A tyrosine on a surface loop marks one end of this binding site, which runs from there across a face of strands. The target is a CD40 ligand-like protein from Sauria, possibly a single domain of it. All structures and binding effects here come from prediction, with none measured in a laboratory.

Target sequence: MQTGIPKRGASIHLAGVSSQAKVLHWKNTIYAPKDDAFSNQDGKITVSKDGRYYIYAQVTFCSKPELHAPFNVRVYLNLPSETDQLLLKGVGTYSTSEDLCGLQSIHVGRVVELRSGHTIFVNVTDLSRVDYAHGHTYLGLIQLS

Starting binder sequence: DEDEVIEEFEIIVEHAIEQIGNMIEFTIDQIENNPDVTEEDIEEYIEDIEHQIKFFVRVLKNFLEENGEDDDDDDDDD

Co-folded model of the target and the binder:
């Protein structure tokens, strides 16, 4: 009753967690079992099997009028001997002000071919603005074939 | 290829249903088995389910826009 690998078509759904690191960090949700096809270390998700995957992410952040630069969400593929490859980019702009901040969400997703040992991580413009309330910030990978 | 997209869409739907179902089961378990759970906790769990449903609807729509619906129907020019 530890997680087994019940069936092929491995998948993982992770919730964002606050950290002092420079990339977003993730935890397994208490709702879903772990899947041994993925490892999760230092904000980086490594796949153990070659395959065609759907990657999705949503990042929710605090938008304030005095912050004049757009907020970016970037999903990278980390390759051992190469420059990180940008897989997905989402951009948010300012919303009009509320008293403290307006929450905005950026959602991105794509199909990608991955090989065993390939690693995914997510970066954003300003980690201190990310909102980690339930339902707001997620990363998932679904093996499609 | 349309058959592959349909199969992949079905896999993503199955994933979404599984995640939402797990959240519902967790909520029921808290109600039945956790004497310390509060009404406010349960309201938060239900809000999480609502957000997760909306989230996965967005996942499914985005998948279709990227892989099925958007092939030749986009009227944009370069």

The binder is a 78-residue minibinder that lays two helices against the site. Each trial mutates the template, meaning the best design so far.

Should we expect V59T to boost binding? No, the prediction is essentially unchanged. On the binder's second helix, Val59 rests against the target's Tyr54 and Tyr56. Threonine has a similar shape, keeps that packing and adds a hydrogen bond to the target's His107, without evident benefit. Valine stays.

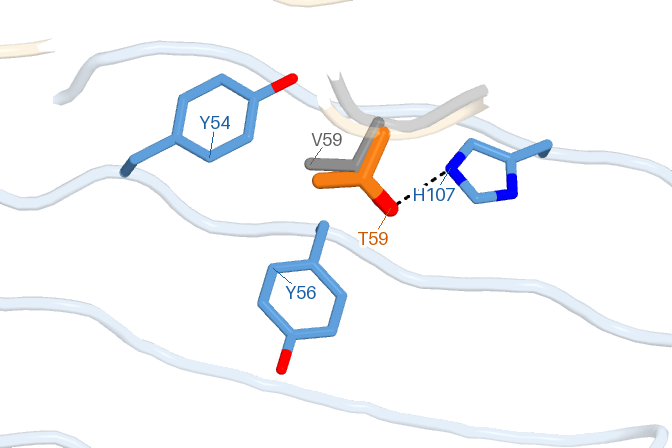
V59T beside the target's Tyr54, Tyr56 and His107, with the old side chain gray, the new one orange and target residues blue. Each close-up shows one of several predicted models, with close polar atoms joined by dashes; the text follows the consensus of the predictions, so the two can differ.

Is the binder improved by Q19S? It appears not; predicted binding worsens. Gln19, on the first helix, lies against the target's His13, and serine seems too short to reach. The binder's His15 also loses its hold on the target's Tyr56. The template keeps glutamine.

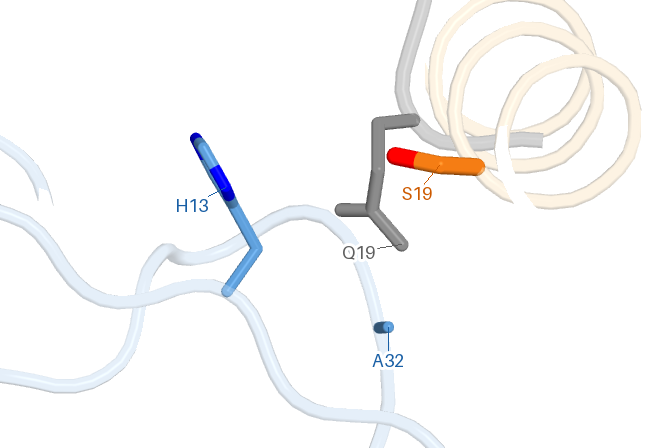
Q19S with the target's His13 and Ala32.

What is the call on F56Y: keep, cut or indifferent? Cut; modelled binding weakens. The binder's Phe56, on the second helix, packs against the target's His13 and Tyr56. Tyrosine loses the first and only grazes the second, suggesting that its hydroxyl fits poorly here.

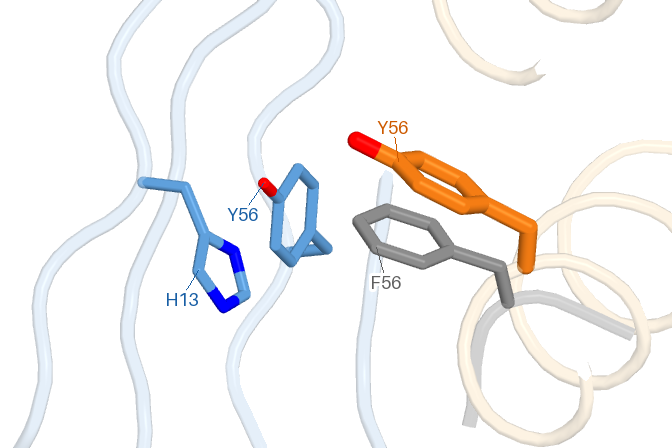
F56Y with the target's His13 and Tyr56.

Should D48Y with H51D strengthen binding? No, a decline is expected. On the second helix, tyrosine at 48 trades a hydrogen bond to the target's His134 for broader packing that takes in Tyr31 and Gly135. Aspartate at 51 nearly loses the histidine's contact with Gly135. Either could be responsible, and both are discarded.

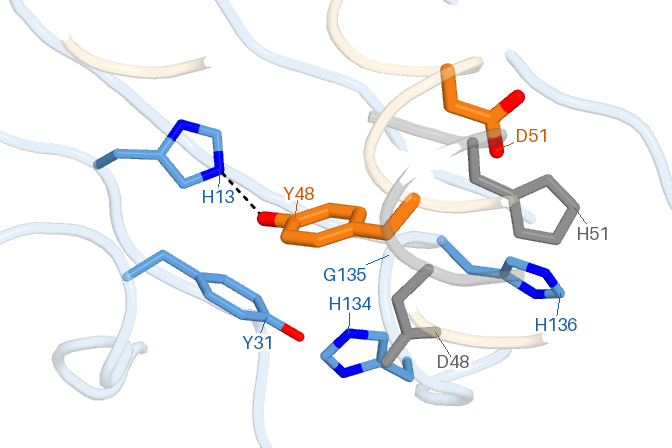
D48Y and H51D near the target's Tyr31, His134 and Gly135.

Does M23H improve the binder? It appears so; predicted binding strengthens. Histidine, like methionine at this first-helix position, leans on the target's loop residue Tyr31, and a polar ring may suit that partner better. The binder's Gln52 now hydrogen-bonds to Tyr31 in place of the target's His13 and Tyr138, while the binder's Asn22 loses its bond to the Tyr31 backbone. M23H enters the template.

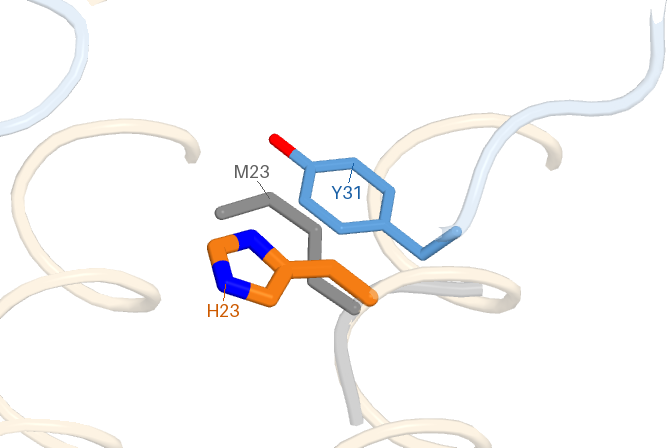
M23H with the target's Tyr31.

Keep, cut or indifferent on Q19H? Cut; computed binding worsens. Histidine leaves the target's His13 for Pro33, and the binder's His15 and Phe56 both stop packing on the target's Tyr56. As with serine, losing His13 accompanies a loosening nearby.

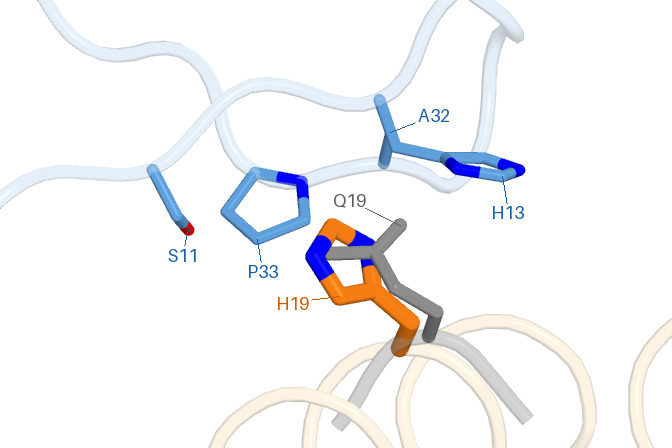
Q19H with the target's His13 and Pro33.

Should we expect a boost from E4R with E8K? No, expect a steep decline, with no reliable placement of the binder. Both glutamates, early in the first helix, form salt bridges with the target's Arg52. Positive replacements would plausibly repel it, though their separate effects are unknown. Neither is kept.

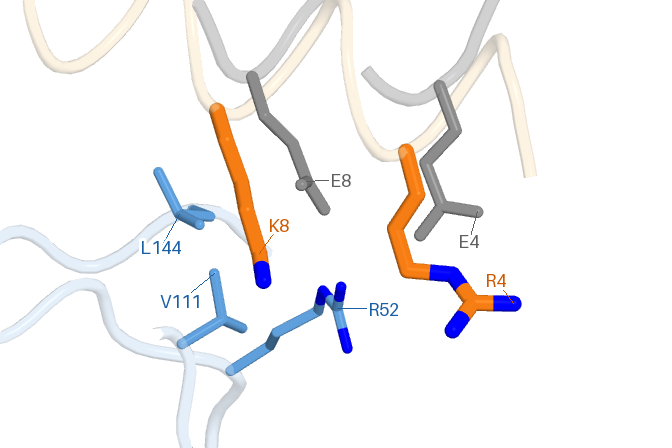
E4R and E8K, laid onto the earlier pose, near the target's Arg52 and Leu144.

Is the binder improved by E18T with F56I? It appears not; predicted binding falls sharply and the docking becomes uncertain. The mutations remove the first helix's salt bridge from Glu18 to the target's Arg8, along with the ring that packs on the target's His13 and Tyr56. The blame cannot be divided, and the template stands.

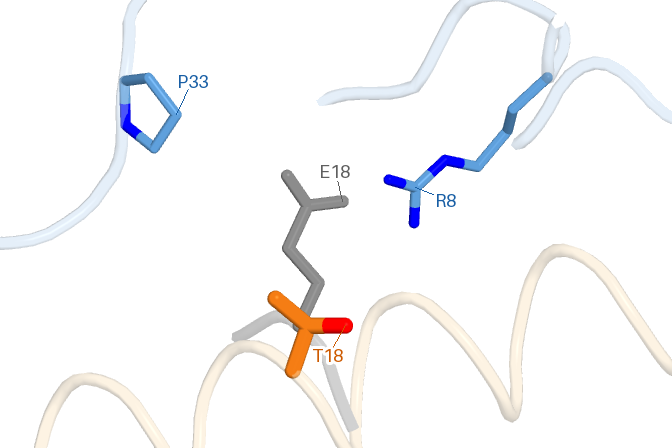
E18T, laid onto the earlier pose, with the target's Arg8 and Pro33.

What is the call on E4Q with E8D? Keep; modelled binding improves. Neutral Gln4 gives up its salt bridge but rests against the target's Arg52. The shorter Asp8 preserves its own bridge to Arg52 and its packing on the target's Leu144. One acid therefore seems sufficient, although the contacts do not explain the gain. The pair joins the template, with neither credited alone.

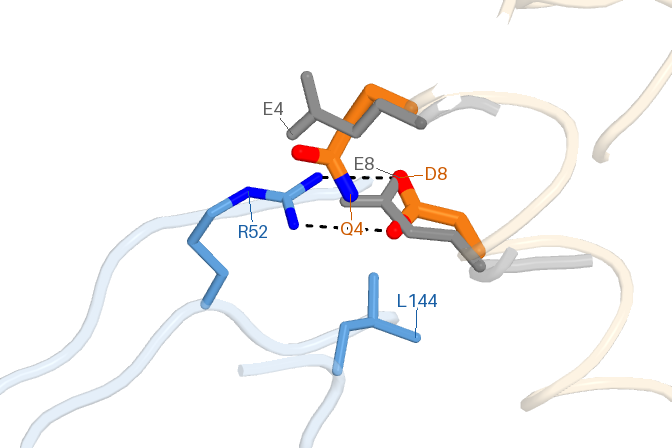
E4Q and E8D with the target's Arg52 and Leu144.

Is Q19Y likely to boost binding? No, expect little change. Tyrosine retains the target's His13, reaches Ala32 and hydrogen-bonds to Ser11, but the binder's His15 lets go of the target's Tyr56. Holding His13 may be why it fares better than serine or histidine. Glutamine remains.

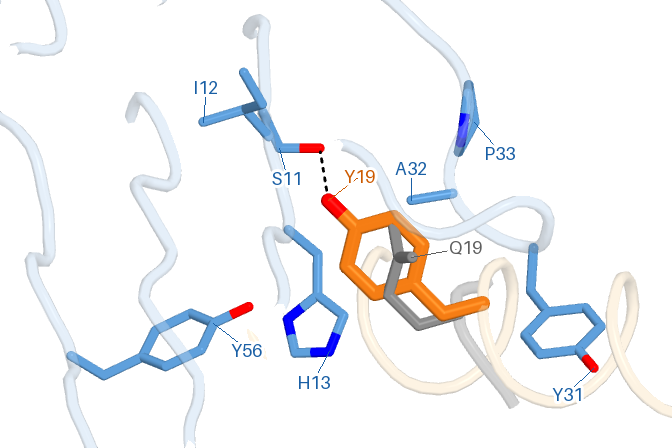
Q19Y with the target's Ser11, His13 and Ala32.

Does Q52D make a better binder? It appears so; computed binding improves. At this second-helix position, aspartate keeps glutamine's hydrogen bond to the target's Tyr31 while shedding the packing against it. A short, charged acceptor may hold that bond better, though the contacts alone do not show this. Q52D is carried forward.

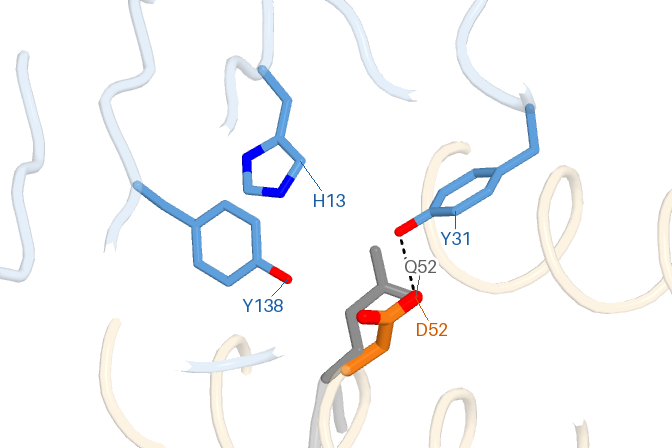
Q52D with the target's His13, Tyr31 and Tyr138.

Keep, cut or indifferent on E10K? Indifferent; predicted binding is flat. Neither glutamate nor lysine at this first-helix position touches the target consistently, which probably makes the charge reversal harmless. The template is unchanged.

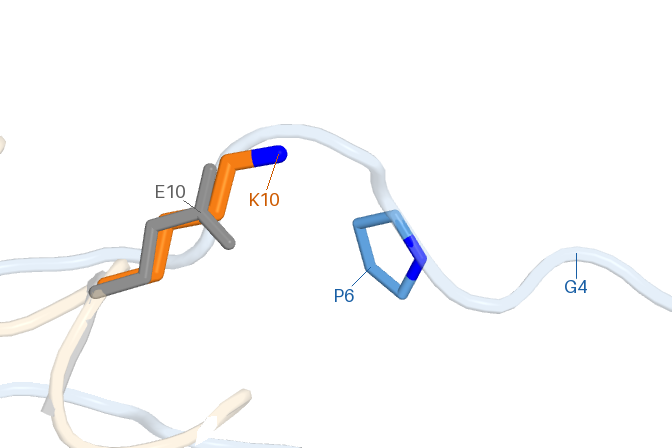
E10K with the target's Gly4 and Pro6.

Should F26W boost binding? No, the prediction stays about level. Phe26, on the first helix, covers the target's Ile30 and Tyr31. Tryptophan meets the same residues, so its larger ring apparently adds nothing useful, and phenylalanine stays.

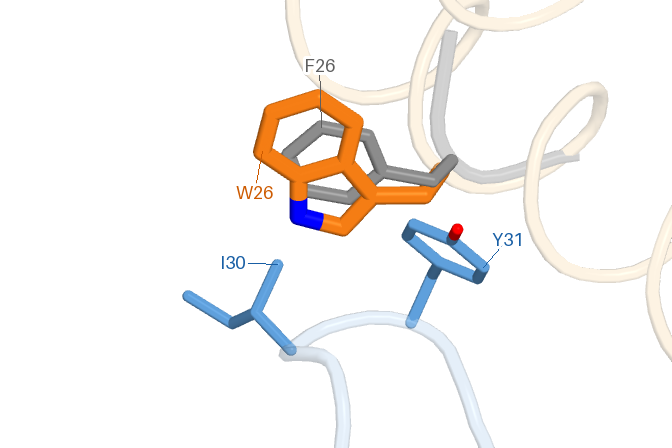
F26W with the target's Ile30 and Tyr31.

Is the binder improved by I12V? It appears not; modelled binding weakens. The binder's Ile12, on the first helix, packs against the target's Tyr54 and Ile142. Valine, one carbon smaller, reaches only Ile142, and the binder's Asn62 loses its hydrogen bond to Tyr54. This patch seems to need the extra bulk, so isoleucine is retained.

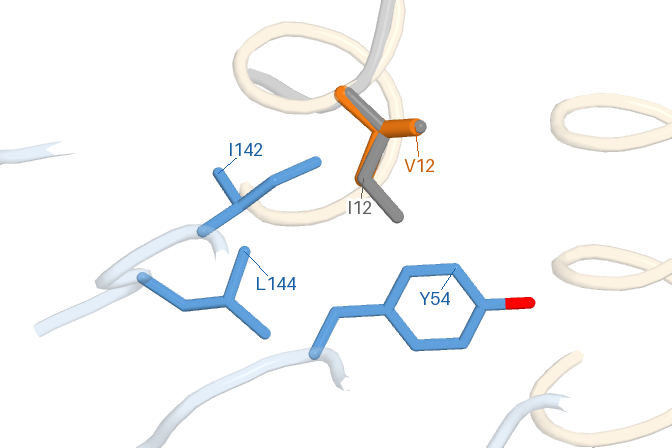
I12V with the target's Tyr54, Ile142 and Leu144.

What is the call on F55R? Cut; predicted binding drops sharply. From the second helix, Phe55 nestles among the target's His13, Tyr56, Gln58 and Tyr138. Arginine gains a hydrogen bond to His13 but abandons Tyr56 and Gln58. A flexible, charged chain is probably a poor substitute for a ring in these largely aromatic surroundings.

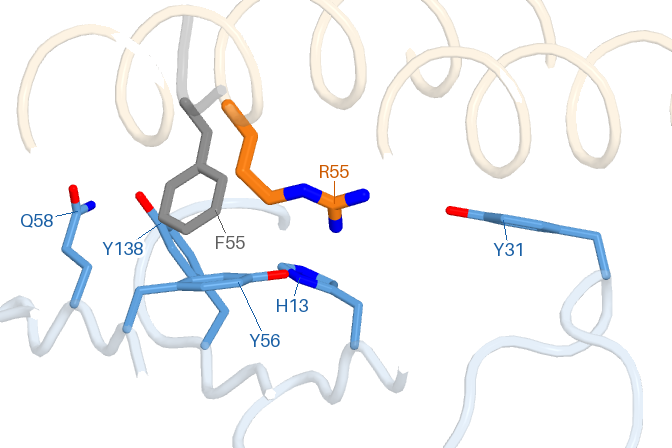
F55R with the target's His13, Tyr56, Gln58 and Tyr138.

Should we expect F26V to boost binding? No, expect much the same. Valine loses the target's Ile30 but keeps Tyr31, and hydrogen bonds appear elsewhere, including one from the binder's Asp52 to the target's Tyr138. Together with tryptophan, this suggests that size matters little at 26. Phenylalanine remains.

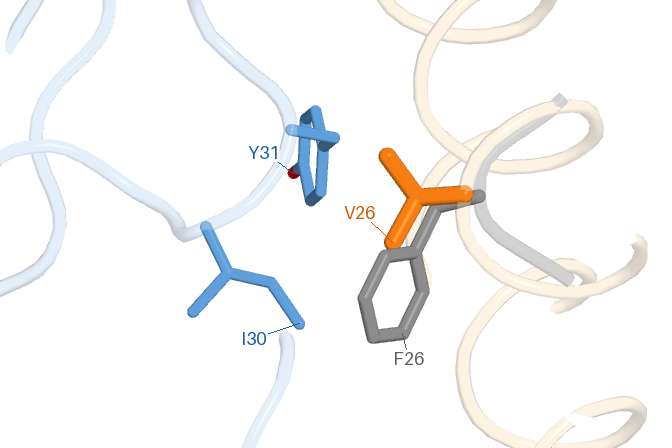
F26V with the target's Ile30 and Tyr31.

Does E10F improve the binder? It appears not; computed binding is far worse, and the mutation is dropped. Phenylalanine, like glutamate and lysine before it, has no lasting contact with the target, so the contacts offer no explanation.

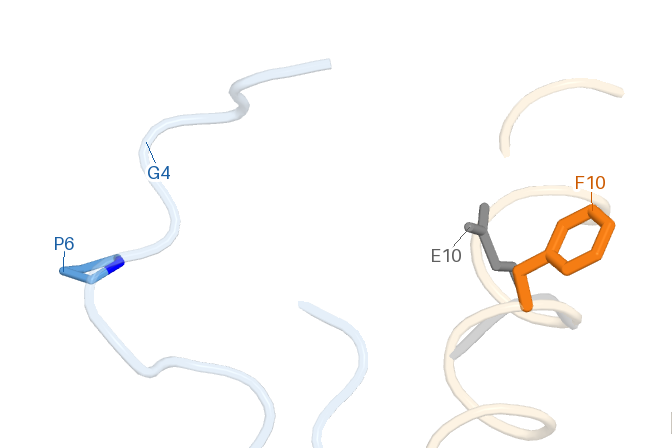
E10F with the target's Gly4 and Pro6.

Keep, cut or indifferent on E14D with F55K? Cut; predicted binding falls steeply and the binder shifts position. On the first helix, aspartate loses Glu14's faint touch on the target's Arg8. Lysine at 55 behaves like arginine, bonding to the target's His13 while losing Tyr56 and Gln58. That resemblance points to the missing ring, although E14D may contribute.

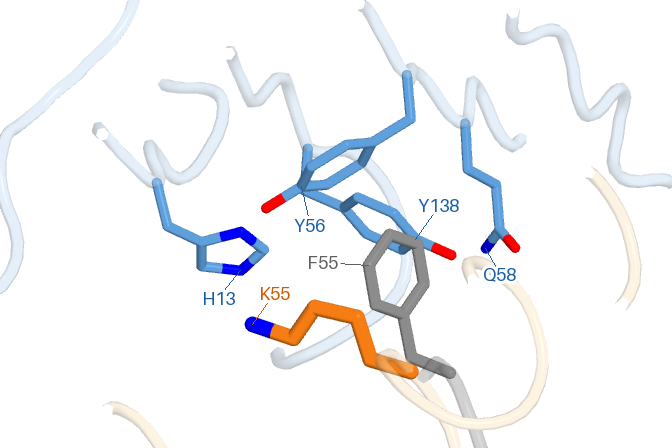
F55K with the target's His13, Tyr56, Gln58 and Tyr138.

Should I12S strengthen binding? No, expect a large decline, with no dependable bound arrangement. Small, polar serine replaces the hydrocarbon that covered the target's Tyr54 and Ile142. The loss exceeds that with valine, consistent with a need for nonpolar bulk. Isoleucine stays.

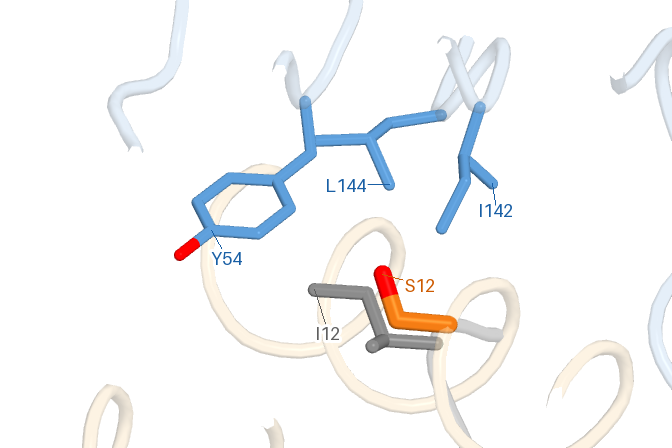
I12S, laid onto the earlier pose, with the target's Tyr54, Ile142 and Leu144.

The best design overall carries E4Q, E8D, M23H and Q52D. It is predicted to bind far better than the starting binder, with a confidently modelled interface in which His23 also hydrogen-bonds to the target's Tyr31.

Final binder sequence: DEDQVIEDFEIIVEHAIEQIGNHIEFTIDQIENNPDVTEEDIEEYIEDIEHDIKFFVRVLKNFLEENGEDDDDDDDDD

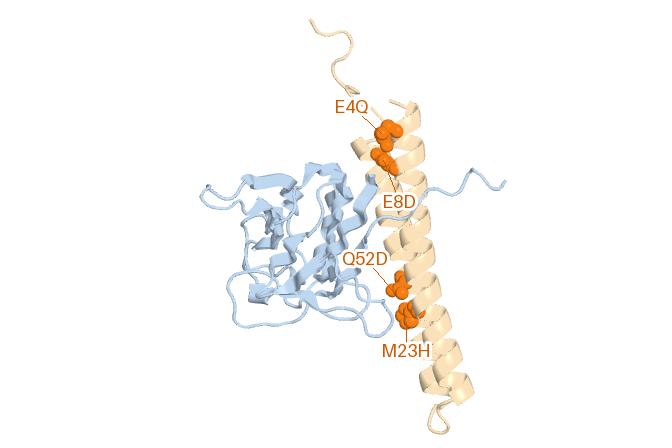
The final complex, with the target pale blue, the binder pale orange and side chains that differ from the start as orange spheres.

The predictions favor a nonpolar core on this target's strands: binder Ile12 against Tyr54 and Ile142, Phe55 among His13, Tyr56, Gln58 and Tyr138, and Phe56 against His13 and Tyr56. Binder position 19 does best with a side chain that stays on the target's His13, such as glutamine or tyrosine. At the edges, the predictions favor histidine at 23 and aspartate at 52 facing the target's Tyr31, and glutamine at 4 paired with aspartate at 8 facing its Arg52. Binder position 26 accepts nonpolar residues of varied size, and 59 accepts threonine.

The same predictions argue against shrinking binder position 12, putting a positive charge at 55, adding a hydroxyl at 56, making 4 and 8 both positive, or placing phenylalanine at 10. A new hydrogen bond is no assurance of a predicted gain, especially when it comes at the cost of packing on the target's Tyr56.